# Editing a nanobody against a PepSY domain-containing protein

The nanobody in this walk-through covered a helix, the neighbouring strands and their connecting loops on a PepSY domain-containing protein from Alphaproteobacteria. That surface offered both hydrophobic side chains and a stretch of backbone open to hydrogen bonding. Every structure and every effect on binding described here was computed, not measured.

Target sequence: MTPFDIIARLNAARIHHTITSIRDDALLIDAAVPGERWEIEVFEDGHVEVERYRSDGEIADEAALTDLLARFSDNS

Starting nanobody: QVQLVESGGGPVEAGGSLRLSCAASGRTYKILLMAWFRQAPGKEREFLSVLLWVTGATSIADSVKGRFTMSRDPAKITVYLQMNGLKPEDTAVYYCAAARVLEFGSYYSEGSYEDWGQGTQVTVSS

Computed backbone of the complex, before any changes:
């Protein structure tokens, strides 16, 4: 399946996605559907790798953002 | 900021061929795609073709499919538009464009592109 075939199928399904060139040997398609985020990598040789992330269904408030920054930021 | 320079335009007789080049320079890392558009006098810019840089995959607009092809030279960070069977209707200014990100798969929309060349004129005589 070519990158343009993947794009066409995502558009036909009305799935929001963004495409970037993160790696020298692959492009990244980030697709979002309710409760899930999918990372689709299409490599220079044409093979495809897919990773799915599932939401746990919880909606947090701004305090969760503060927690993120406190837990994962470097002290500088 | 990618600088794009088109070349290879000019006059050509109907039925003839031209090859356009577009060389990219400046901050060229992570270019996702490069594309060709054209604009005839009094008309809006028309999408012609796109190339996804990492894979070399291309898509060509139906209106020129079979006559136009797109290719790249990775070493020169250059894309080409090979135009065959040219018609007077192909007379236009041809533009090269580049983007690092694409949303909604909208590679055919001029609004998706961050950087544009100044254009090269193609004039097809009957």

Numbering runs sequentially along each chain, not by an antibody scheme. Of the nanobody's three binding loops, CDR1 lay against target I19 to I22, CDR2 covered target P3, F4 and D25 to L27, and CDR3 followed target H16 to T20, also reaching N11 and F4 on the helix. Each trial edited the working design, meaning the best nanobody up to that point, so edited residues always belong to the binder.

## 1. G105→E

G105→E made a poorer predicted binder and was dropped. This CDR3 glycine had hydrogen bonded through its backbone to target H17, whereas the glutamate variant could not be placed reliably on the target. Glycine fits where chains approach closely, so a long, charged side chain may have lacked room.

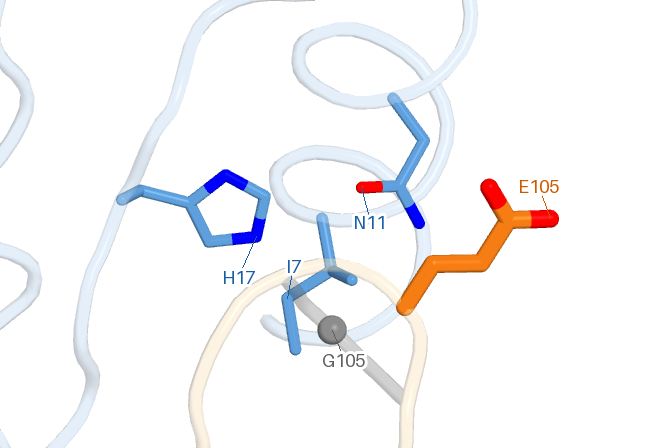
G105→E beside target I7, N11 and H17, with the old side chain gray, the new one orange and target residues blue. In every panel, a dashed line is a polar contact in that particular model; some don't hold up in repeat predictions, and the text doesn't count them.

## 2. Y107→R

Y107→R was predicted to weaken binding, so tyrosine stayed. Y107 in CDR3 had rested against target F4; with arginine, the nanobody's position became uncertain. A flexible, charged side chain was plausibly a poor substitute for an aromatic ring beside that phenylalanine.

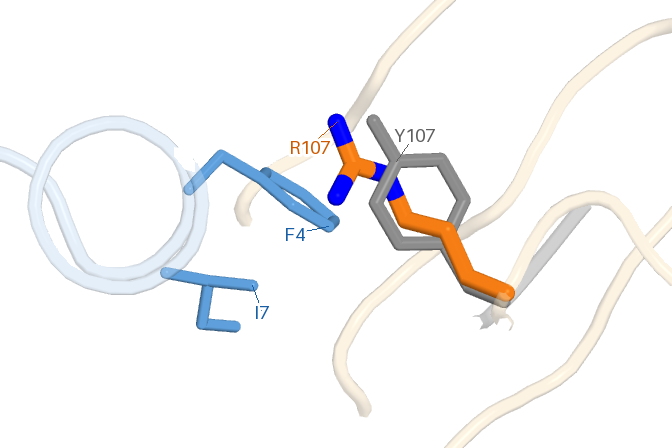
Y107→R with target F4 and I7.

## 3. L102→F

L102→F came out behind in the prediction and was discarded. L102 in CDR3 had met target I19 through both packing and backbone-to-backbone hydrogen bonding. The variant gave no dependable arrangement to inspect, but since phenylalanine is also hydrophobic, size or shape was the likelier problem.

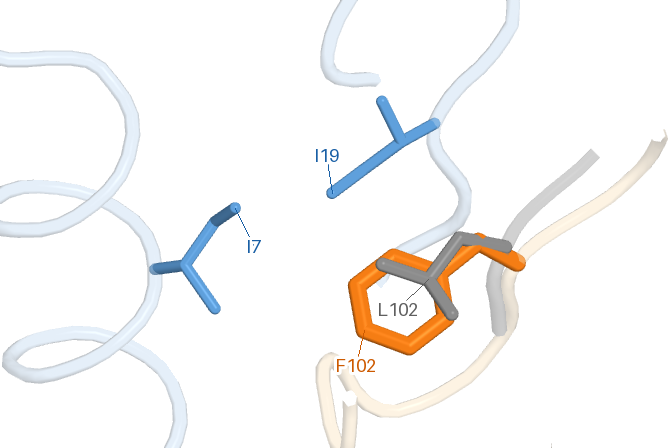
L102→F with target I7 and I19.

## 4. L32→H, V54→I, A57→W and G105→N

Together, L32→H, V54→I, A57→W and G105→N reduced predicted binding, and the set was rejected. L32 had lain against target I19, T20 and S21, V54 against target D25 and A26, and A57 against target P3 and F4, while G105 bonded to target H17. No trustworthy complex emerged afterwards. Added bulk or polarity may have disturbed the fit, but no single edit could be blamed.

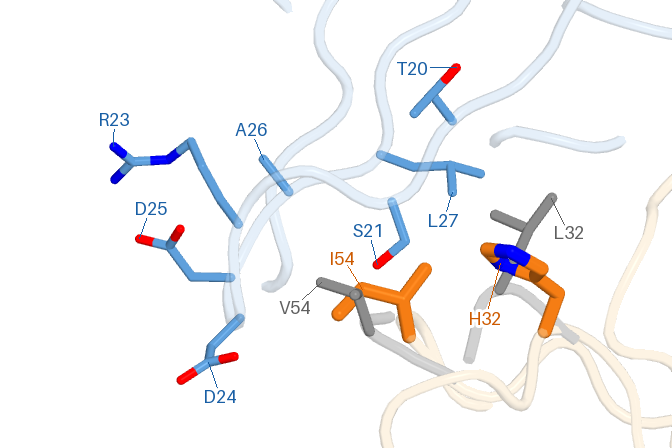
V54→I and L32→H with target T20, S21 and R23 to L27.

## 5. F104→L

F104→L left predicted binding essentially unchanged and was not adopted. Like phenylalanine, leucine at this CDR3 position leaned on target H16 and hydrogen bonded through its backbone to target N11 and H17. The aromatic ring apparently offered little that leucine could not supply.

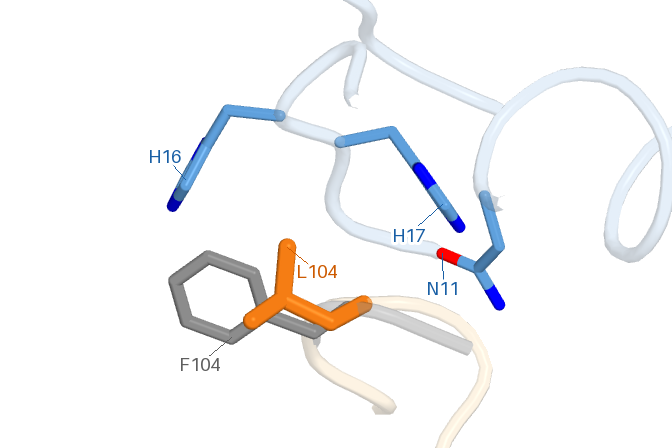
F104→L with target N11, H16 and H17.

## 6. F104→D

F104→D made a far better predicted binder and entered the working design. Aspartate kept the earlier contacts with target N11, H16 and H17, and added hydrogen bonds to H16 and the backbone of H17. Next door, binder E103 gained a hydrogen bond to target T18. A short carboxylate can accept hydrogen bonds where phenylalanine and leucine side chains cannot, which probably explains why it suited this polar patch.

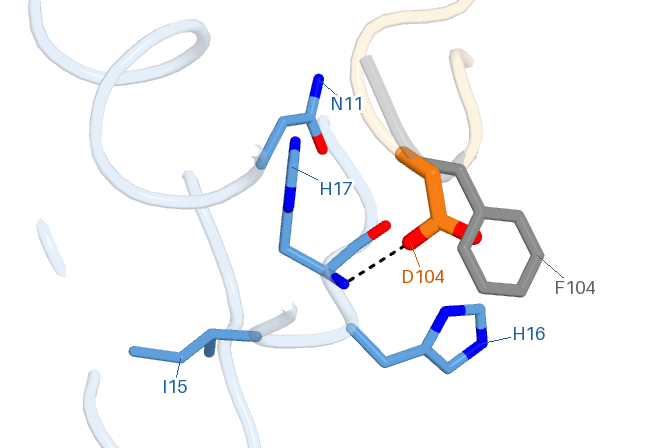
F104→D with target N11, I15, H16 and H17.

## 7. K30→G, I31→L, L52→I and V54→I

The combination of K30→G, I31→L, L52→I and V54→I improved predicted binding, and all four were carried forward. In CDR1, K30 had by now only grazed target S21 and I22; G30 grazed S21, as did either residue at binder position 31. In CDR2, I52 retained leucine's contacts with target P3, F4 and L27, while I54 added target D24 to valine's partners D25, A26 and E44. That wider coverage may have helped, though the gain belonged to the group.

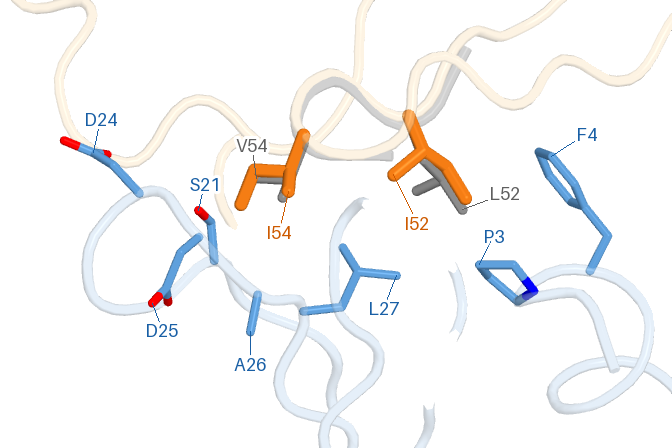
V54→I and L52→I with target P3, F4, S21 and D24 to L27.

## 8. L32→G, A57→R, E103→N and G105→Y

With L32→G, A57→R, E103→N and G105→Y, the nanobody ranked far worse, and none was kept. Previously, L32 had covered target I19 to S21, A57 had met target F4, and E103 and G105 had bonded to target T18 and H17, respectively. The variant's placement was too uncertain to read contacts from. Lost packing at binder position 32 and crowding at 57 or 105 were possible causes that this trial could not separate.

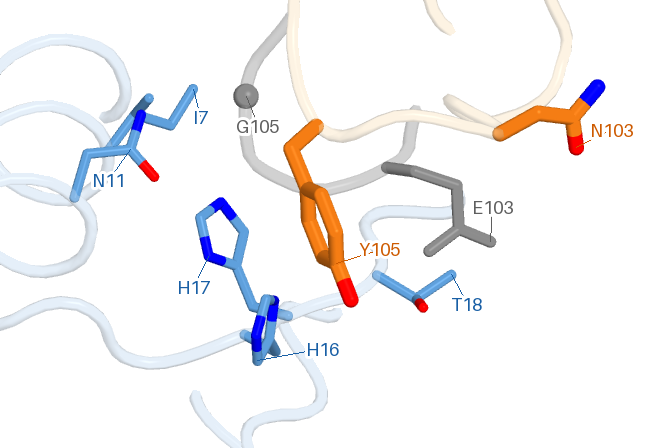
G105→Y and E103→N, laid onto the earlier design's pose, with target I7, N11 and H16 to T18.

## 9. G30→H and L32→I

G30→H with L32→I came out about level in the prediction, so the working design stood. Where glycine had skimmed target S21, H30 hydrogen bonded to its backbone and rested on target I22. I32 kept target I19 to S21 and added L27, but binder I54 lost target D24. New contacts evidently did not guarantee a better prediction.

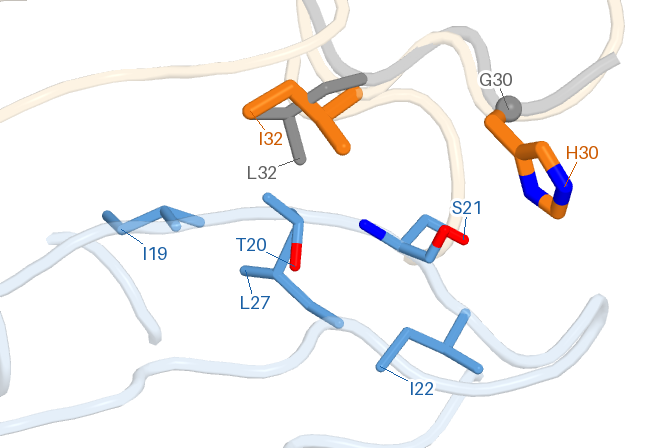
L32→I and G30→H with target I19 to I22 and L27.

## 10. I52→L

The reversal I52→L ranked about the same, and isoleucine remained. Leucine held target P3 and F4 but gave up L27, which binder I54 and T55 picked up. CDR2 seemed able to share out this hydrophobic patch in more than one way.

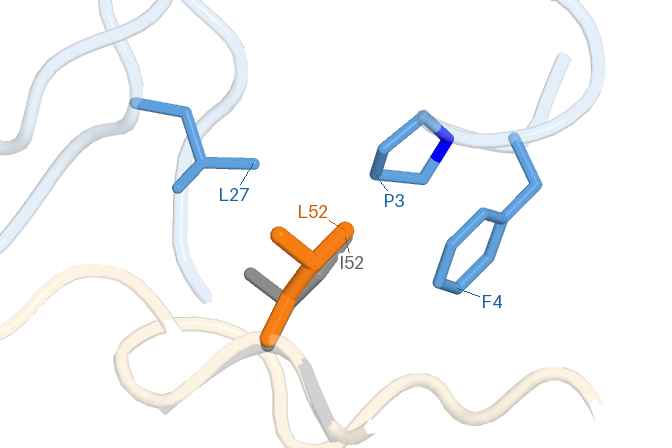
I52→L with target P3, F4 and L27.

## 11. V101→I

V101→I made no appreciable difference to predicted binding and was set aside. Both branched side chains sat against target T20 from CDR3, and isoleucine's extra carbon found no new partner.

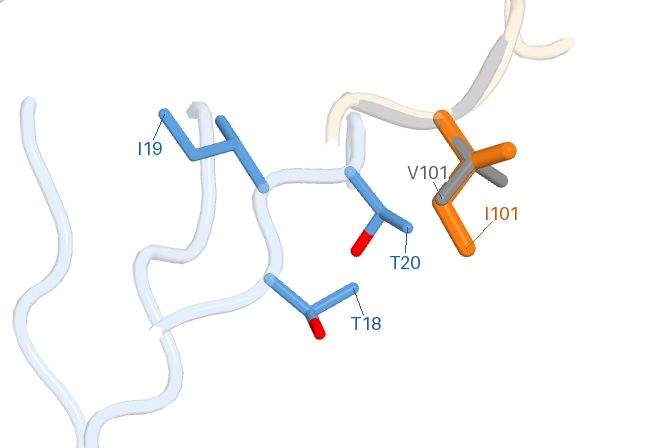
V101→I with target T18, I19 and T20.

## 12. S59→Q and G105→A

S59→Q and G105→A were jointly predicted to weaken binding and were dropped. Q59 met target F4 as serine had. A105 kept the backbone bond to target H17 and now pressed on target I7 and N11, but hydrogen bonds from binder E103 to target T18 and from the D104 backbone to target N11 disappeared. Even a methyl group may have nudged CDR3 aside, although glutamine's part was not isolated.

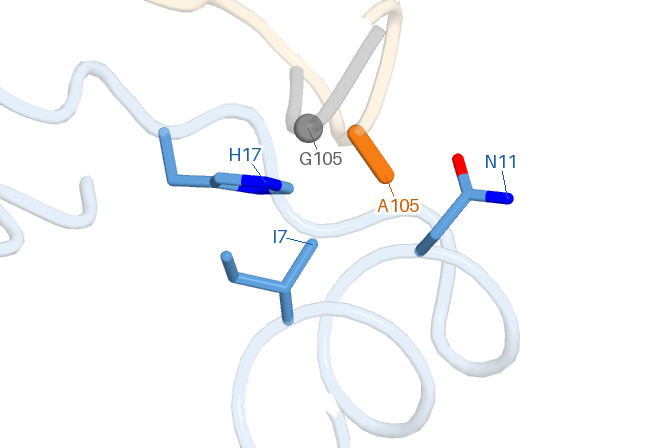
G105→A with target I7, N11 and H17.

## 13. D104→F

Restoring phenylalanine through D104→F gave a poorer predicted binder, so aspartate stayed. The original backbone bonds and packing against target H16 survived, but aspartate's additional hydrogen bonds to target H16 and H17 vanished, along with the bond from binder E103 to target T18. This supported the interpretation of trial 6, now with different CDR1 and CDR2 sequences.

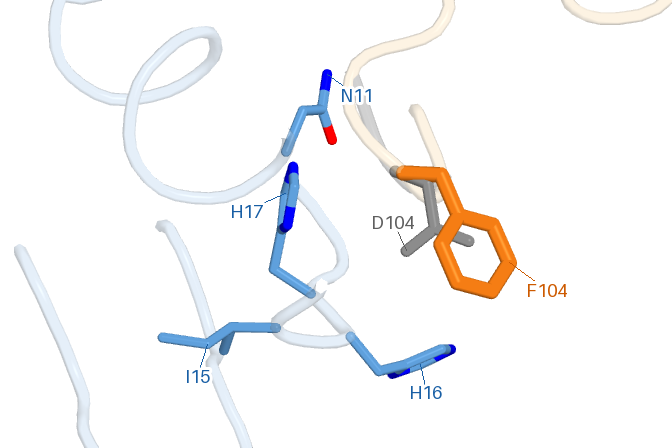
D104→F with target N11, I15, H16 and H17.

## 14. I54→F, T55→N, D104→Y and S106→Y

I54→F, T55→N, D104→Y and S106→Y came out far behind in the prediction and were rejected. F54 lost target D24 while gaining L27, V42 and F43. Binder position 55 traded faint contact with target F43 and E44 for faint contact with P3, and Y106 just reached target N11.

Y104 lacked aspartate's additional hydrogen bonds, binder E103 lost its bond to target T18, and binder A57 left target F4. Given trial 13, removing aspartate probably contributed, though it need not explain the whole decline.

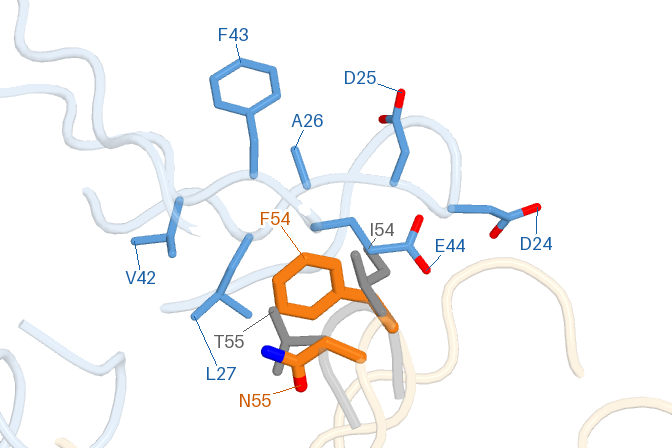
I54→F and T55→N with target D24 to L27 and V42 to E44.

## 15. S59→N

After S59→N, predicted binding was about the same, and serine was retained. Either residue lay against target F4, suggesting that this CDR2 position tolerated a slightly larger, neutral polar side chain.

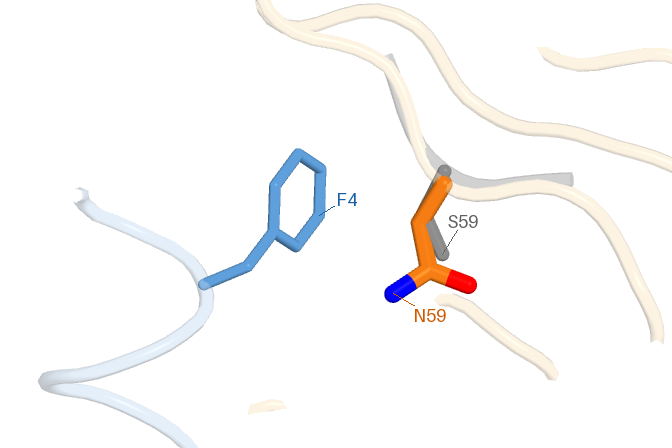
S59→N with target F4.

## 16. G30→L, A57→Y, S59→E and V101→H

G30→L, A57→Y, S59→E and V101→H greatly reduced predicted binding and were discarded. L30 lost glycine's light touch on target S21. Y57 spread from target F4 onto T2 and P3, and E59 stayed against F4. H101 only brushed target I19 and T20, where valine had sat against T20, and binder E103 lost its hold on target T18. A loosened CDR3 or a charge beside the hydrophobic F4 could each have contributed.

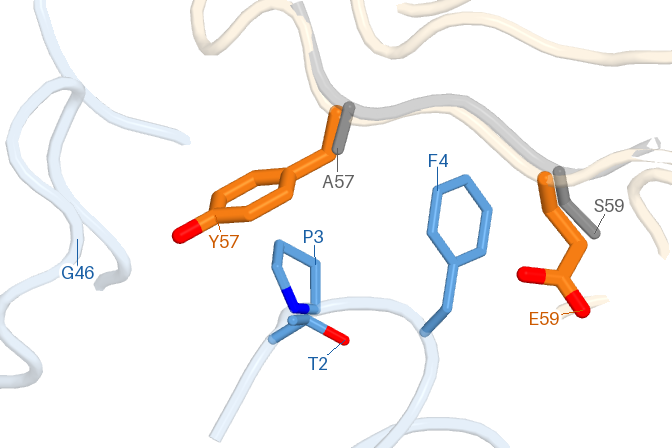
A57→Y and S59→E with target T2, P3, F4 and G46.

## 17. T55→G and Y108→E

T55→G together with Y108→E was predicted to strengthen binding, and both joined the working design. T55 had only skirted target F43 and E44, and G55 remained in faint contact with E44, while binder I54 gained packing against target L27. Glycine may have let CDR2 settle more closely. Neither residue at binder position 108 touched the target steadily, so contacts could not explain any part glutamate played.

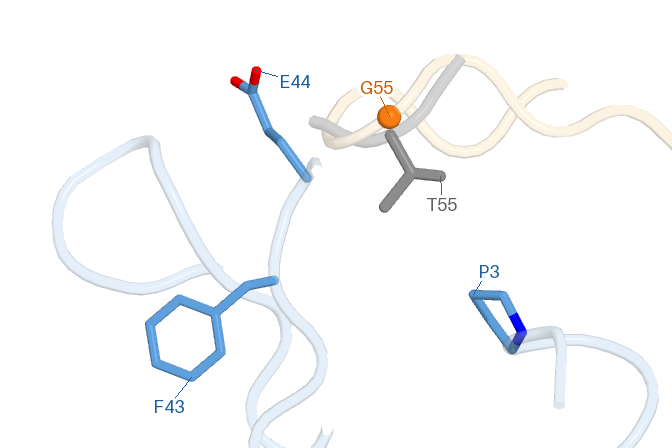
T55→G with target P3, F43 and E44.

## 18. S106→K

S106→K left predicted binding much as it was and was not taken up. Neither serine nor lysine made lasting contact with the target from this CDR3 position, consistent with the neutral result.

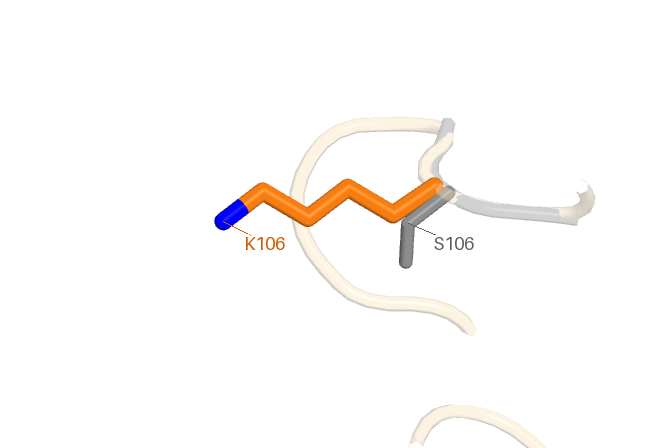
S106→K, with no target residue near enough to draw.

## The final design and what the target favors

The best design was the one from trial 17, carrying K30→G, I31→L, L52→I, V54→I, T55→G, F104→D and Y108→E. It was a far better predicted binder than the starting nanobody, although its interface was modelled with only moderate confidence.

Final nanobody: QVQLVESGGGPVEAGGSLRLSCAASGRTYGLLLMAWFRQAPGKEREFLSVLIWIGGATSIADSVKGRFTMSRDPAKITVYLQMNGLKPEDTAVYYCAAARVLEDGSYESEGSYEDWGQGTQVTVSS

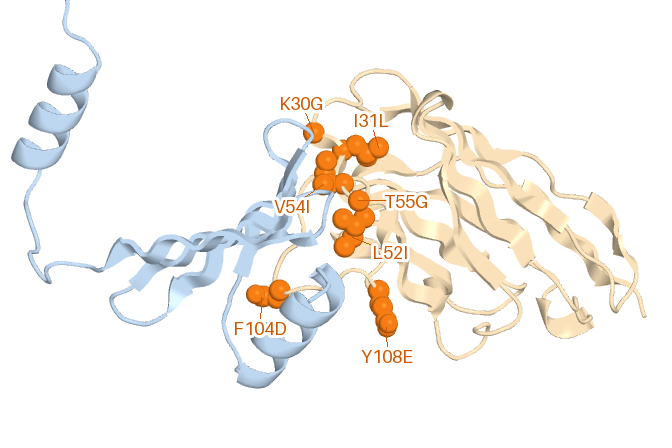
The whole final complex, with the target pale blue, the binder pale orange and side chains that differ from the start as orange spheres.

The predictions favored a CDR3 held closely along target H16 to T20. The clearest preference was for aspartate at binder position 104, hydrogen bonding to target H16 and H17. Around it, E103 bonded to target T18, L102 paired with target I19, and valine or isoleucine at 101 covered target T20. Glycine was favored at 105: every variant replacing it ranked worse, though only glutamate was tested alone.

Around target P3, F4 and L27, the predictions favored mostly hydrophobic cover from the binder: V50 (never varied), isoleucine or leucine at 52, and Y107, with small A57 and serine or asparagine at 59. Leucine or isoleucine suited binder position 32 against target I19 and T20. Binder I54 beside G55 covered target D24 to L27, although both arrived alongside other edits.

The predictions argued against phenylalanine at binder position 102, an aromatic ring in place of D104, glutamate at 105 and arginine at 107. Bulky residues at 57 also looked unfavorable, but were tried only in combinations. Extra contacts elsewhere did not pay off when CDR3 lost hydrogen bonds to the target.